# Designing a minibinder against endonuclease NucS

The surface of endonuclease NucS covered here centers on a helix with exposed nonpolar and small side chains, bordered by a proline-containing loop and several charged residues. A 64-residue minibinder lays two helices across it. All structures and outcomes below come from computation, and none has been checked by experiment.

Target sequence: MIKKNEVAHYEEITAFIEAQLKSNFLIKKKSDISLYWKSGELTSKIKELISEHPQKCACLQAFSRNTPPLNLDIFGVVTDGKKFEIVIIEVKLRENVGLAEWSQLLGYCVVSDAKFGLLVNIDAGASSRLSNILVSEIDASKVIRIKANGKEAVHFLGLMQWNTVTKNFEYSNLGQVWSISALSEMLIGQFP

Starting binder sequence: HDDDDDDIEEERFTHRLIDAAVDAFTRAFDDASPEERGEAFEDFQETLEEIRELAAERRARRRR

Folding the sequences together gives this model.
């Protein structure tokens, strides 16, 4: 029920993000990076991508076998065919979003091993408390952890407000991923 | 047995663990002094890694 109201905006949000990312990739001469968006259970949707785009998504085979089941609002696979990164986008329709919603996004990123996460609230922003945390605490939006296998993982998070009238993100976004331009630069940096 | 019901149940299990960890973390963070917040956040990250391992292992066992 509540999920259905948020779902009405998934396509417009992903279309906007994709257009901006592809434009930036083209400018930086990184047209070999492909983007694929899905909504739903992570591993089943990854298996769909591998079937649909074997040349670009075959590199996700081991990921699809080893990742916990997790239902996501929107996620994106960014791949050059050899390496990939996951972007999780959680969409909320709340008067404001707080630490609980932010922490839930981080939980999804850690559990799925997704490097990038966006918390998107429809026509509203963050609570004053969350805004203060994100301004003053870099560790809240750039999370470095040691995985069980001893390897380091990094998660970059952002908070964005979608404006349903202008069909654009608001100016006052927060966190390490404070704009789609910032996201594009971070994504480009993941691929040699 | 319906495989779709089992898959939904495993998704719900993973989400319940994450939600419980989030609830515990936000309460710990609210009660923490500025000096204690770093440890609360580290504990949260460790809990999330444990959840990832448990949920992935449980899914793998069901496929066997």
């Amino acid at each position: 029920m509540i999920k259905k109201n948020e779902v009405a905006h998934y396509e417009e949000i992903t279309a906007f993000i994709e257009a901006q990312l592809k434009s930036n990739f083209l400018i930086k001469k990184k047209s070999d990076i492909s983007l694929y968006w899905k909504s739903g259970e992570l591993t089943s949707k990854i298996k769909e991508l591998i079937s649909e785009h074997p040349q670009k998504c075959a590199c996700l085979q081991a990921f699809s076998r080893n990742t916990p089941p997790l239902n996501l609002d929107i996620f994106g696979v960014v791949t050059d065919g050899k390496k990939f990164e996951i972007v999780i986008i959680e969409v909320k329709l709340r008067e404001n979003v707080g630490l609980a919603e932010w922490s839930q996004l981080l939980g999804y990123c850690v559990v799925s091993d997704a490097k990038f996460g966006l918390l998107v609230n429809i026509d509203a922003g963050a609570s004053s408390r969350l805004s203060n945390i994100l301004v003053s605490e870099i560790d809240a939006s750039k999370v470095i952890r040691i995985k069980a296998n001893g390897k380091e993982a990094v998660h970059f998070l952002g908070l964005m407000q979608w404006n349903t009238v202008t069909k654009n993100f608001e100016y006052s976004n927060l966190g390490q991923v404070w704009s789609i331009s910032a996201l594009s630069e971070m994504l480009i940096g993941q691929f040699p | 047995h319906d495989d779709d019901d089992d898959d939904i149940e495993e998704e719900r299990f993973t989400h319940r663990l994450i939600d419980a960890a989030v609830d515990a973390f936000t309460r710990a963070f609210d009660d923490a002094s500025p000096e204690e917040r770093g440890e609360a956040f580290e504990d949260f990250q460790e809990t999330l890694e444990e959840i990832r391992e448990l949920a992935a292992e449980r899914r793998a066992r069901r496929r066997r």

1. What happens on changing the binder's aspartate 19 to glutamine and phenylalanine 44 to leucine? The pair is expected to reduce affinity greatly compared with the starting design. Asp19, on the first helix, originally hydrogen-bonds to the target's Gln104, while Phe44, on the second, rests against the target's Ser103 and Leu106. The edits remove a charge and an aromatic ring, but the variant cannot be placed reliably on the target, and this comparison does not separate their effects.

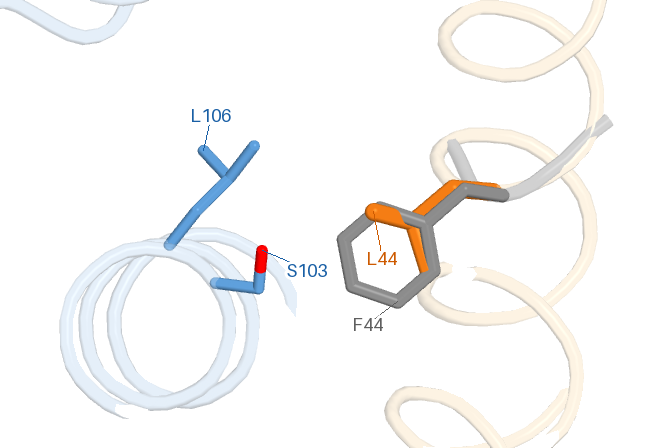
Phenylalanine 44 to leucine is overlaid on the earlier pose, with the old side chain gray, the new one orange, and the target's Ser103 and Leu106 blue. Only one of the repeated predictions is pictured each time, with dashes for its possible hydrogen bonds; a bond that most other predictions lack is treated as absent in the text.

2. How does the binder respond to changing alanine 55 to isoleucine and alanine 56 to leucine? A large reduction in affinity is expected, so the starting design stays. Both alanines lie on the second helix against the target's Pro68. Bulkier side chains may crowd that loop, although the variant has no dependable placement to show this, and either edit could be responsible.

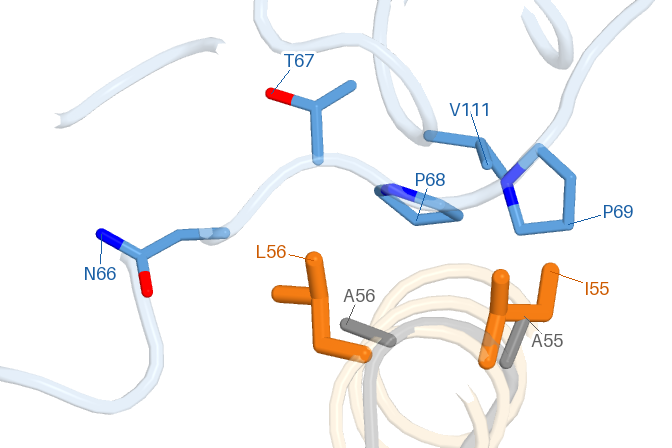
Alanine 55 to isoleucine and alanine 56 to leucine are overlaid on the earlier pose beside the target's Asn66, Thr67, Pro68, Pro69 and Val111.

3. What does changing phenylalanine 44 to leucine do alone? It is expected to reduce affinity sharply, and is not kept. The binder's ring covers Ser103 and Leu106 on the target's central helix, and with leucine no clear binding arrangement emerges. Leucine is also nonpolar but offers less surface, which suggests that the starting design, at least, depends on the ring's broader contact.

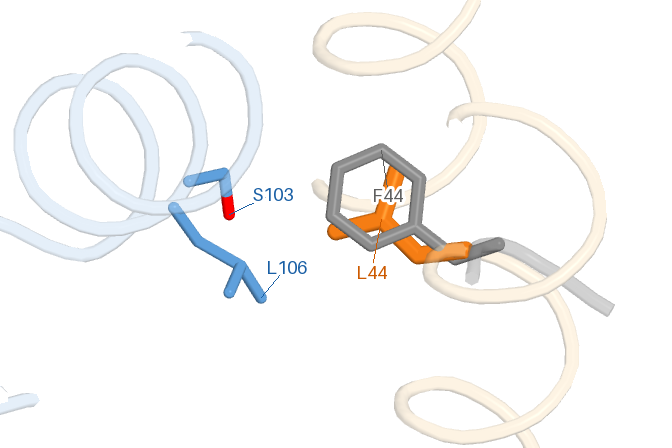
Phenylalanine 44 to leucine is shown with the target's Ser103 and Leu106.

4. What follows from changing histidine 15 to serine and phenylalanine 44 to serine? Predicted affinity falls far below that of the starting design. His15, on the binder's first helix, nestles among the target's Leu70, Asn71 and Tyr108, hydrogen-bonding to Tyr108 and the backbone of Asn71. Serine is probably too short to replace either ring, but the variant's position is uncertain and the loss cannot be divided between the edits.

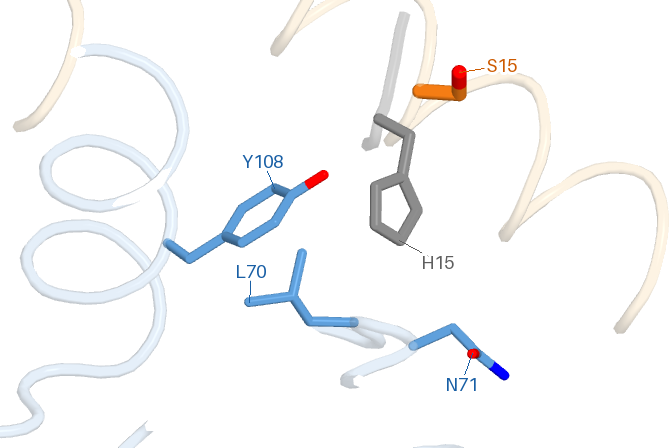
Histidine 15 to serine is superimposed on the earlier pose among the target's Leu70, Asn71 and Tyr108.

5. How does changing threonine 14 to arginine affect the design? This edit is expected to reduce affinity greatly, and is dropped. Thr14, on the binder's first helix, hydrogen-bonds to the backbone of the target's Pro69, whereas the variant gives no trustworthy contacts. A long, charged side chain may fit poorly where a short one approaches the loop so closely.

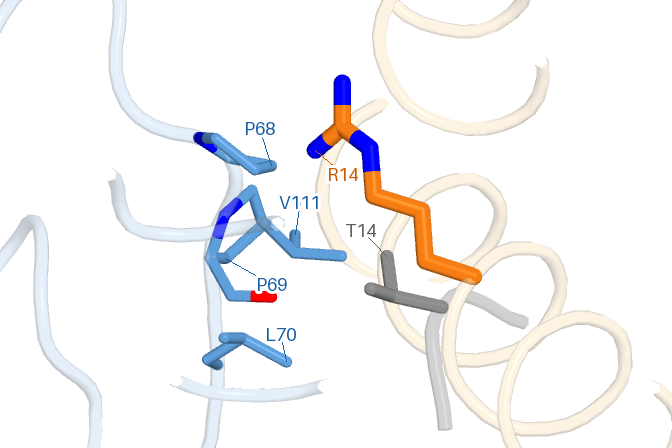
Threonine 14 to arginine appears beside the target's Pro68, Pro69, Leu70 and Val111.

6. What is the effect of changing isoleucine 18 to arginine? Affinity is expected to drop steeply relative to the start. Ile18, on the binder's first helix, fills a nonpolar patch formed by the target's Gly107, Tyr108 and Val111. The variant finds no convincing position, plausibly because keeping the old one would bury a charge without a partner.

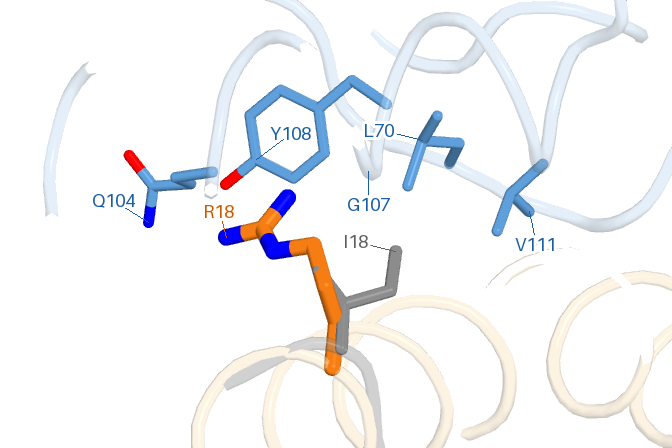
Isoleucine 18 to arginine is overlaid on the earlier pose near the target's Gly107, Tyr108 and Val111.

7. What comes of changing phenylalanine 29 to methionine and arginine 52 to methionine? Together they are expected to reduce affinity greatly, and the variant is set aside. Phe29, on the first helix, meets the target's Leu99 and Ile133. Arg52, on the second, lies against the target's Pro68 and Val111 and hydrogen-bonds to the latter's backbone. Methionine's side chain cannot donate that bond, a possible explanation that the poorly defined complex cannot confirm.

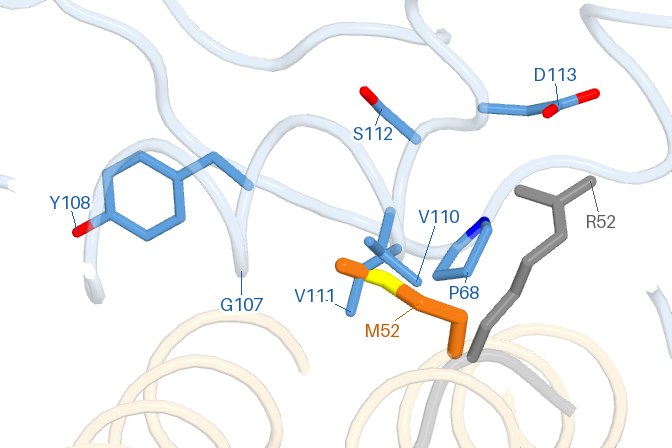
Arginine 52 to methionine is superimposed on the earlier pose near the target's Pro68, Val110, Val111 and Asp113.

8. How does the design fare on changing arginine 52 to threonine and alanine 56 to phenylalanine? The expected result is a large reduction in affinity, leaving the start as the best design so far. Threonine probably cannot reach the backbone of the target's Val111 as arginine does, and phenylalanine may crowd the target's Pro68. With paired edits and no reliable placement, both ideas remain inferences.

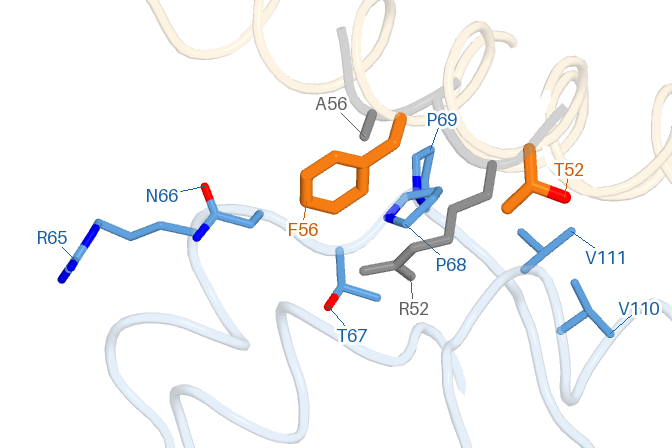
Arginine 52 to threonine and alanine 56 to phenylalanine are overlaid on the earlier pose near the target's Pro68, Pro69 and Val111.

9. What happens on changing histidine 15 to tryptophan and glutamate 53 to leucine? This variant is expected to reduce affinity, and is not carried forward. The binder sits differently: its Trp15 meets the target's Leu99, Ile133 and Ala140, away from the histidine's site by Leu70, Asn71 and Tyr108. On the second helix, Glu53 touches the target's Ala148, but Leu53 has no lasting partner. The larger ring may prefer another nonpolar patch, though either edit could contribute to the move.

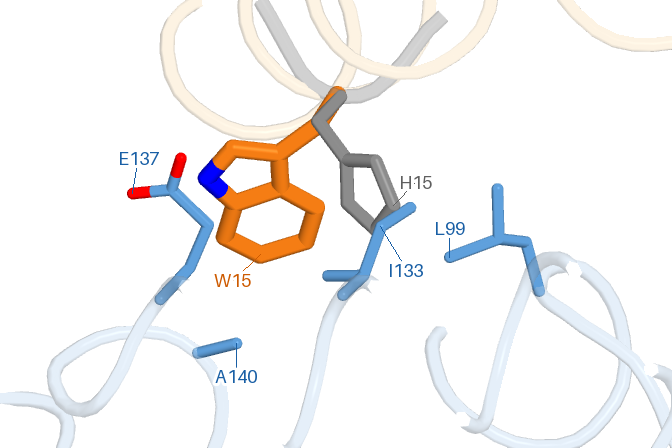
Histidine 15 to tryptophan is shown with the old binder overlaid on the new pose, near the target's Leu99, Ile133, Glu137 and Ala140.

10. What does changing glutamate 42 to arginine do? It is expected to enhance affinity, and this variant becomes the best design so far. Neither side chain at this second-helix position contacts the target consistently here. Elsewhere, the binder's Phe41 gains contact with the target's Ala140, and the binder's Arg63 no longer sits near the target's like-charged Lys47. Against that, the binder's Arg52 is now near the target's Arg145, and the binder loses Thr14's hydrogen bond and Arg59's salt bridge to the target's Glu41. These mixed shifts do not clearly explain the gain, though a positive charge may suit the target's acidic Glu137 and Asp139.

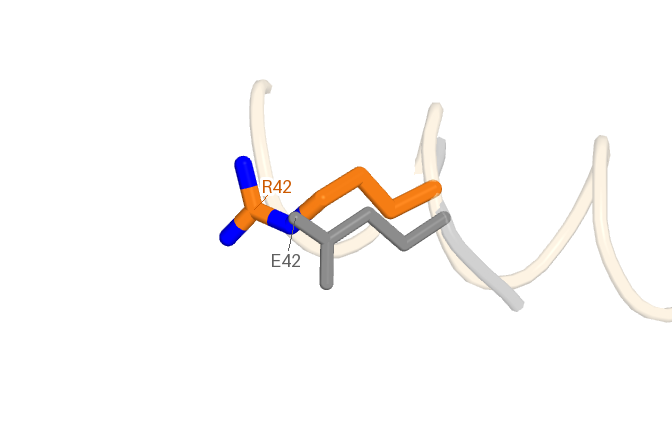
Glutamate 42 to arginine is shown with no target residue close enough to draw.

11. With Arg42 in the binder, what follows from changing glutamate 11 to tyrosine and leucine 48 to glutamine? Affinity is expected to fall far below that of the best design so far, so neither edit stays. Glu11, on the first helix, touches the target's Pro69 and Asn71, while Leu48, on the second, covers the target's Leu106, Gly107 and Val110. A polar amide probably suits that greasy patch poorly, but the variant has no well-defined position, and the bulky tyrosine may also matter.

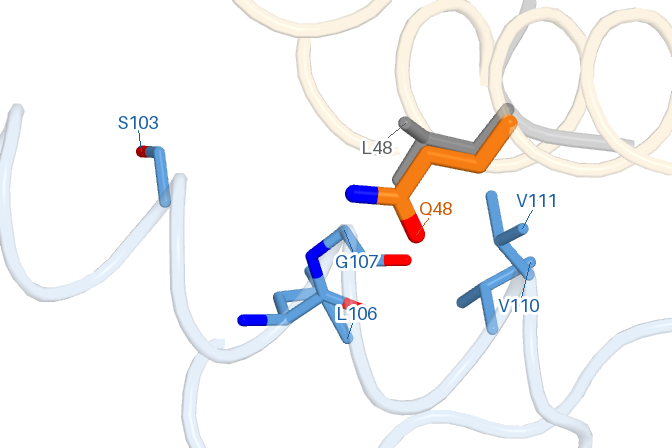
Leucine 48 to glutamine is overlaid on the earlier pose against the target's Leu106, Gly107 and Val110.

12. How does the binder respond to changing aspartate 19 to histidine and phenylalanine 29 to asparagine? These edits are expected to reduce affinity sharply, and both are discarded. In the best design so far, Asp19 only grazes the target's Gln104, while Phe29 leans on the target's Leu99 and Ile133. Small, polar asparagine would likely cover that pair badly, although no credible complex emerges and histidine's share is unknown.

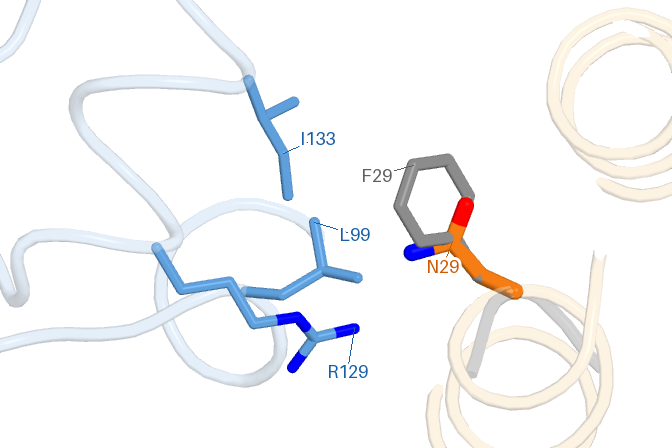
Phenylalanine 29 to asparagine is superimposed on the earlier pose near the target's Leu99, Arg129 and Ile133.

13. What comes of changing isoleucine 8 to arginine and arginine 59 to methionine? Enhanced affinity is expected, and both edits join Arg42 in the best design so far. Position 8, on the first helix, has no persistent target contact before or after. Arg59, on the second, hydrogen-bonds to the target's Thr43 and Thr67 backbone and touches Pro69, but sits near the positive Lys47. Met59 keeps only the proline contact. Meanwhile, the binder's Arg63 reaches the target's Arg65 and Ser64 backbone, itself nearing Lys47. An uncharged residue may suit position 59, but neither edit is tested alone.

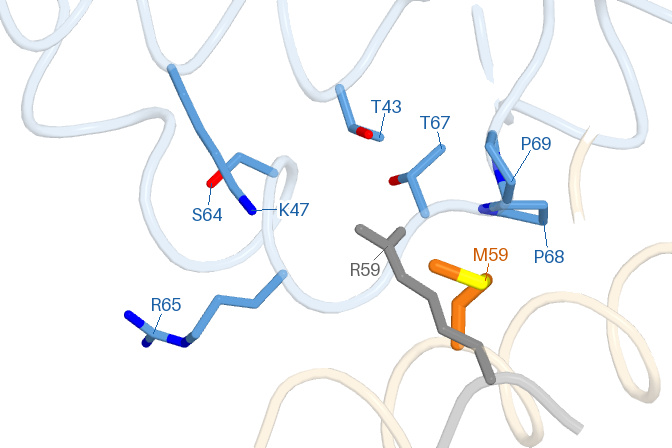
Arginine 59 to methionine appears with the target's Thr43, Lys47, Thr67 and Pro69.

14. What is the effect of changing phenylalanine 29 to methionine and arginine 37 to histidine? The pair is expected to enhance affinity, and both are carried forward. Met29 preserves the ring's contacts with the target's Leu99 and Ile133. On the second helix, Arg37 has no regular partner, whereas His37 brushes the target's Ile133 and Glu137. The binder's Phe41 now meets those same residues, and its Gly38 backbone hydrogen-bonds to Glu137. This end of the binder may settle closer, through either edit or both.

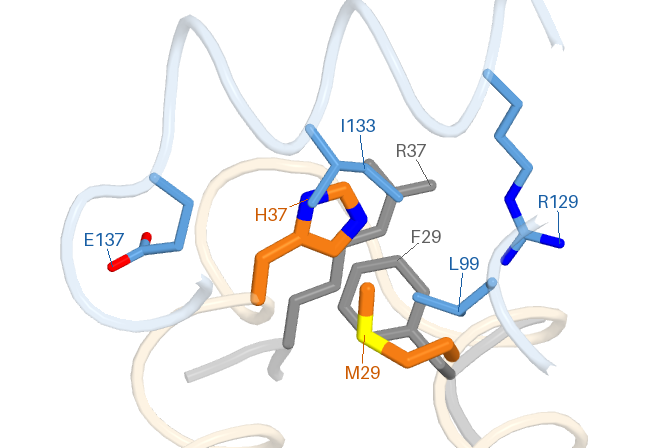
Phenylalanine 29 to methionine and arginine 37 to histidine are shown with the target's Leu99, Arg129, Ile133 and Glu137.

15. How does this design fare on changing phenylalanine 44 to leucine and alanine 55 to isoleucine? Affinity is expected to stay about the same, so the edits are not adopted. Leu44 only skims the target's Ser103 and Leu106, which the ring covers, and Ile55 retains alanine's contact with the target's Pro68. Gains elsewhere include a hydrogen bond from the binder's Glu11 to the target's Asn71. The contrast with variant 3 suggests that the accumulated edits, or Ile55, make the ring less necessary.

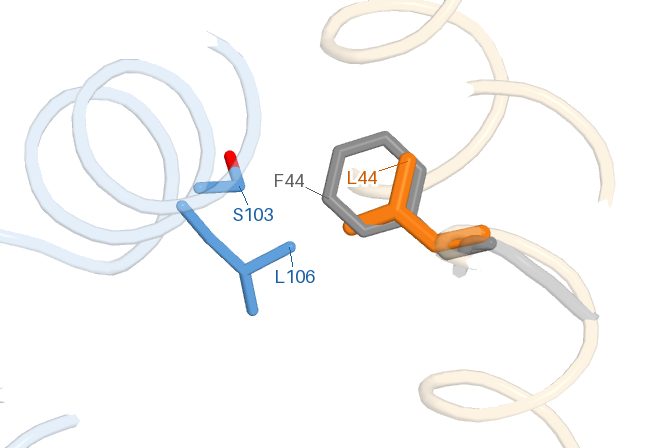
Phenylalanine 44 to leucine is drawn beside the target's Ser103 and Leu106.

The best design overall is variant 14, whose predicted affinity is far above that of the start and whose interface is modelled with confidence. It carries isoleucine 8 to arginine, phenylalanine 29 to methionine, arginine 37 to histidine, glutamate 42 to arginine and arginine 59 to methionine.

Final binder sequence: HDDDDDDREEERFTHRLIDAAVDAFTRAMDDASPEEHGEAFRDFQETLEEIRELAAERMARRRR

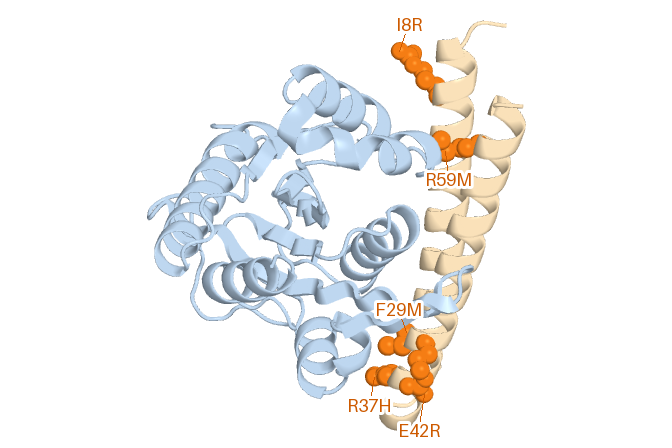
The final complex shows the target in pale blue and the binder in pale orange, with side chains that differ from the start as orange spheres.

Against this target, the predictions favor a nonpolar binder face. The binder's Ile18 and Leu48 cover the target's helix from Leu106 to Val111, supported by the binder's Val22, Phe25, Phe41, Phe44 and Ile51. Methionine or phenylalanine at binder position 29 suits the target's Leu99 and Ile133. Phenylalanine is the safer choice at binder position 44, since leucine is tolerated only in the improved design alongside Ile55.

Around this core, the favored binder keeps a short Thr14 and the hydrogen-bonding His15 and Arg52, with Ala55 and Met59 against the target's prolines. Its Asp30, Arg42 and Glu49 form salt bridges in the final model with the target's Arg129, Asp139 and Arg145, respectively. The predictions argue directly against arginine at binder positions 14 and 18. More tentatively, because the evidence comes from paired edits, they disfavor polar side chains at 29, 44 and 48, bulk at 56, and replacing the binder's His15 or Arg52.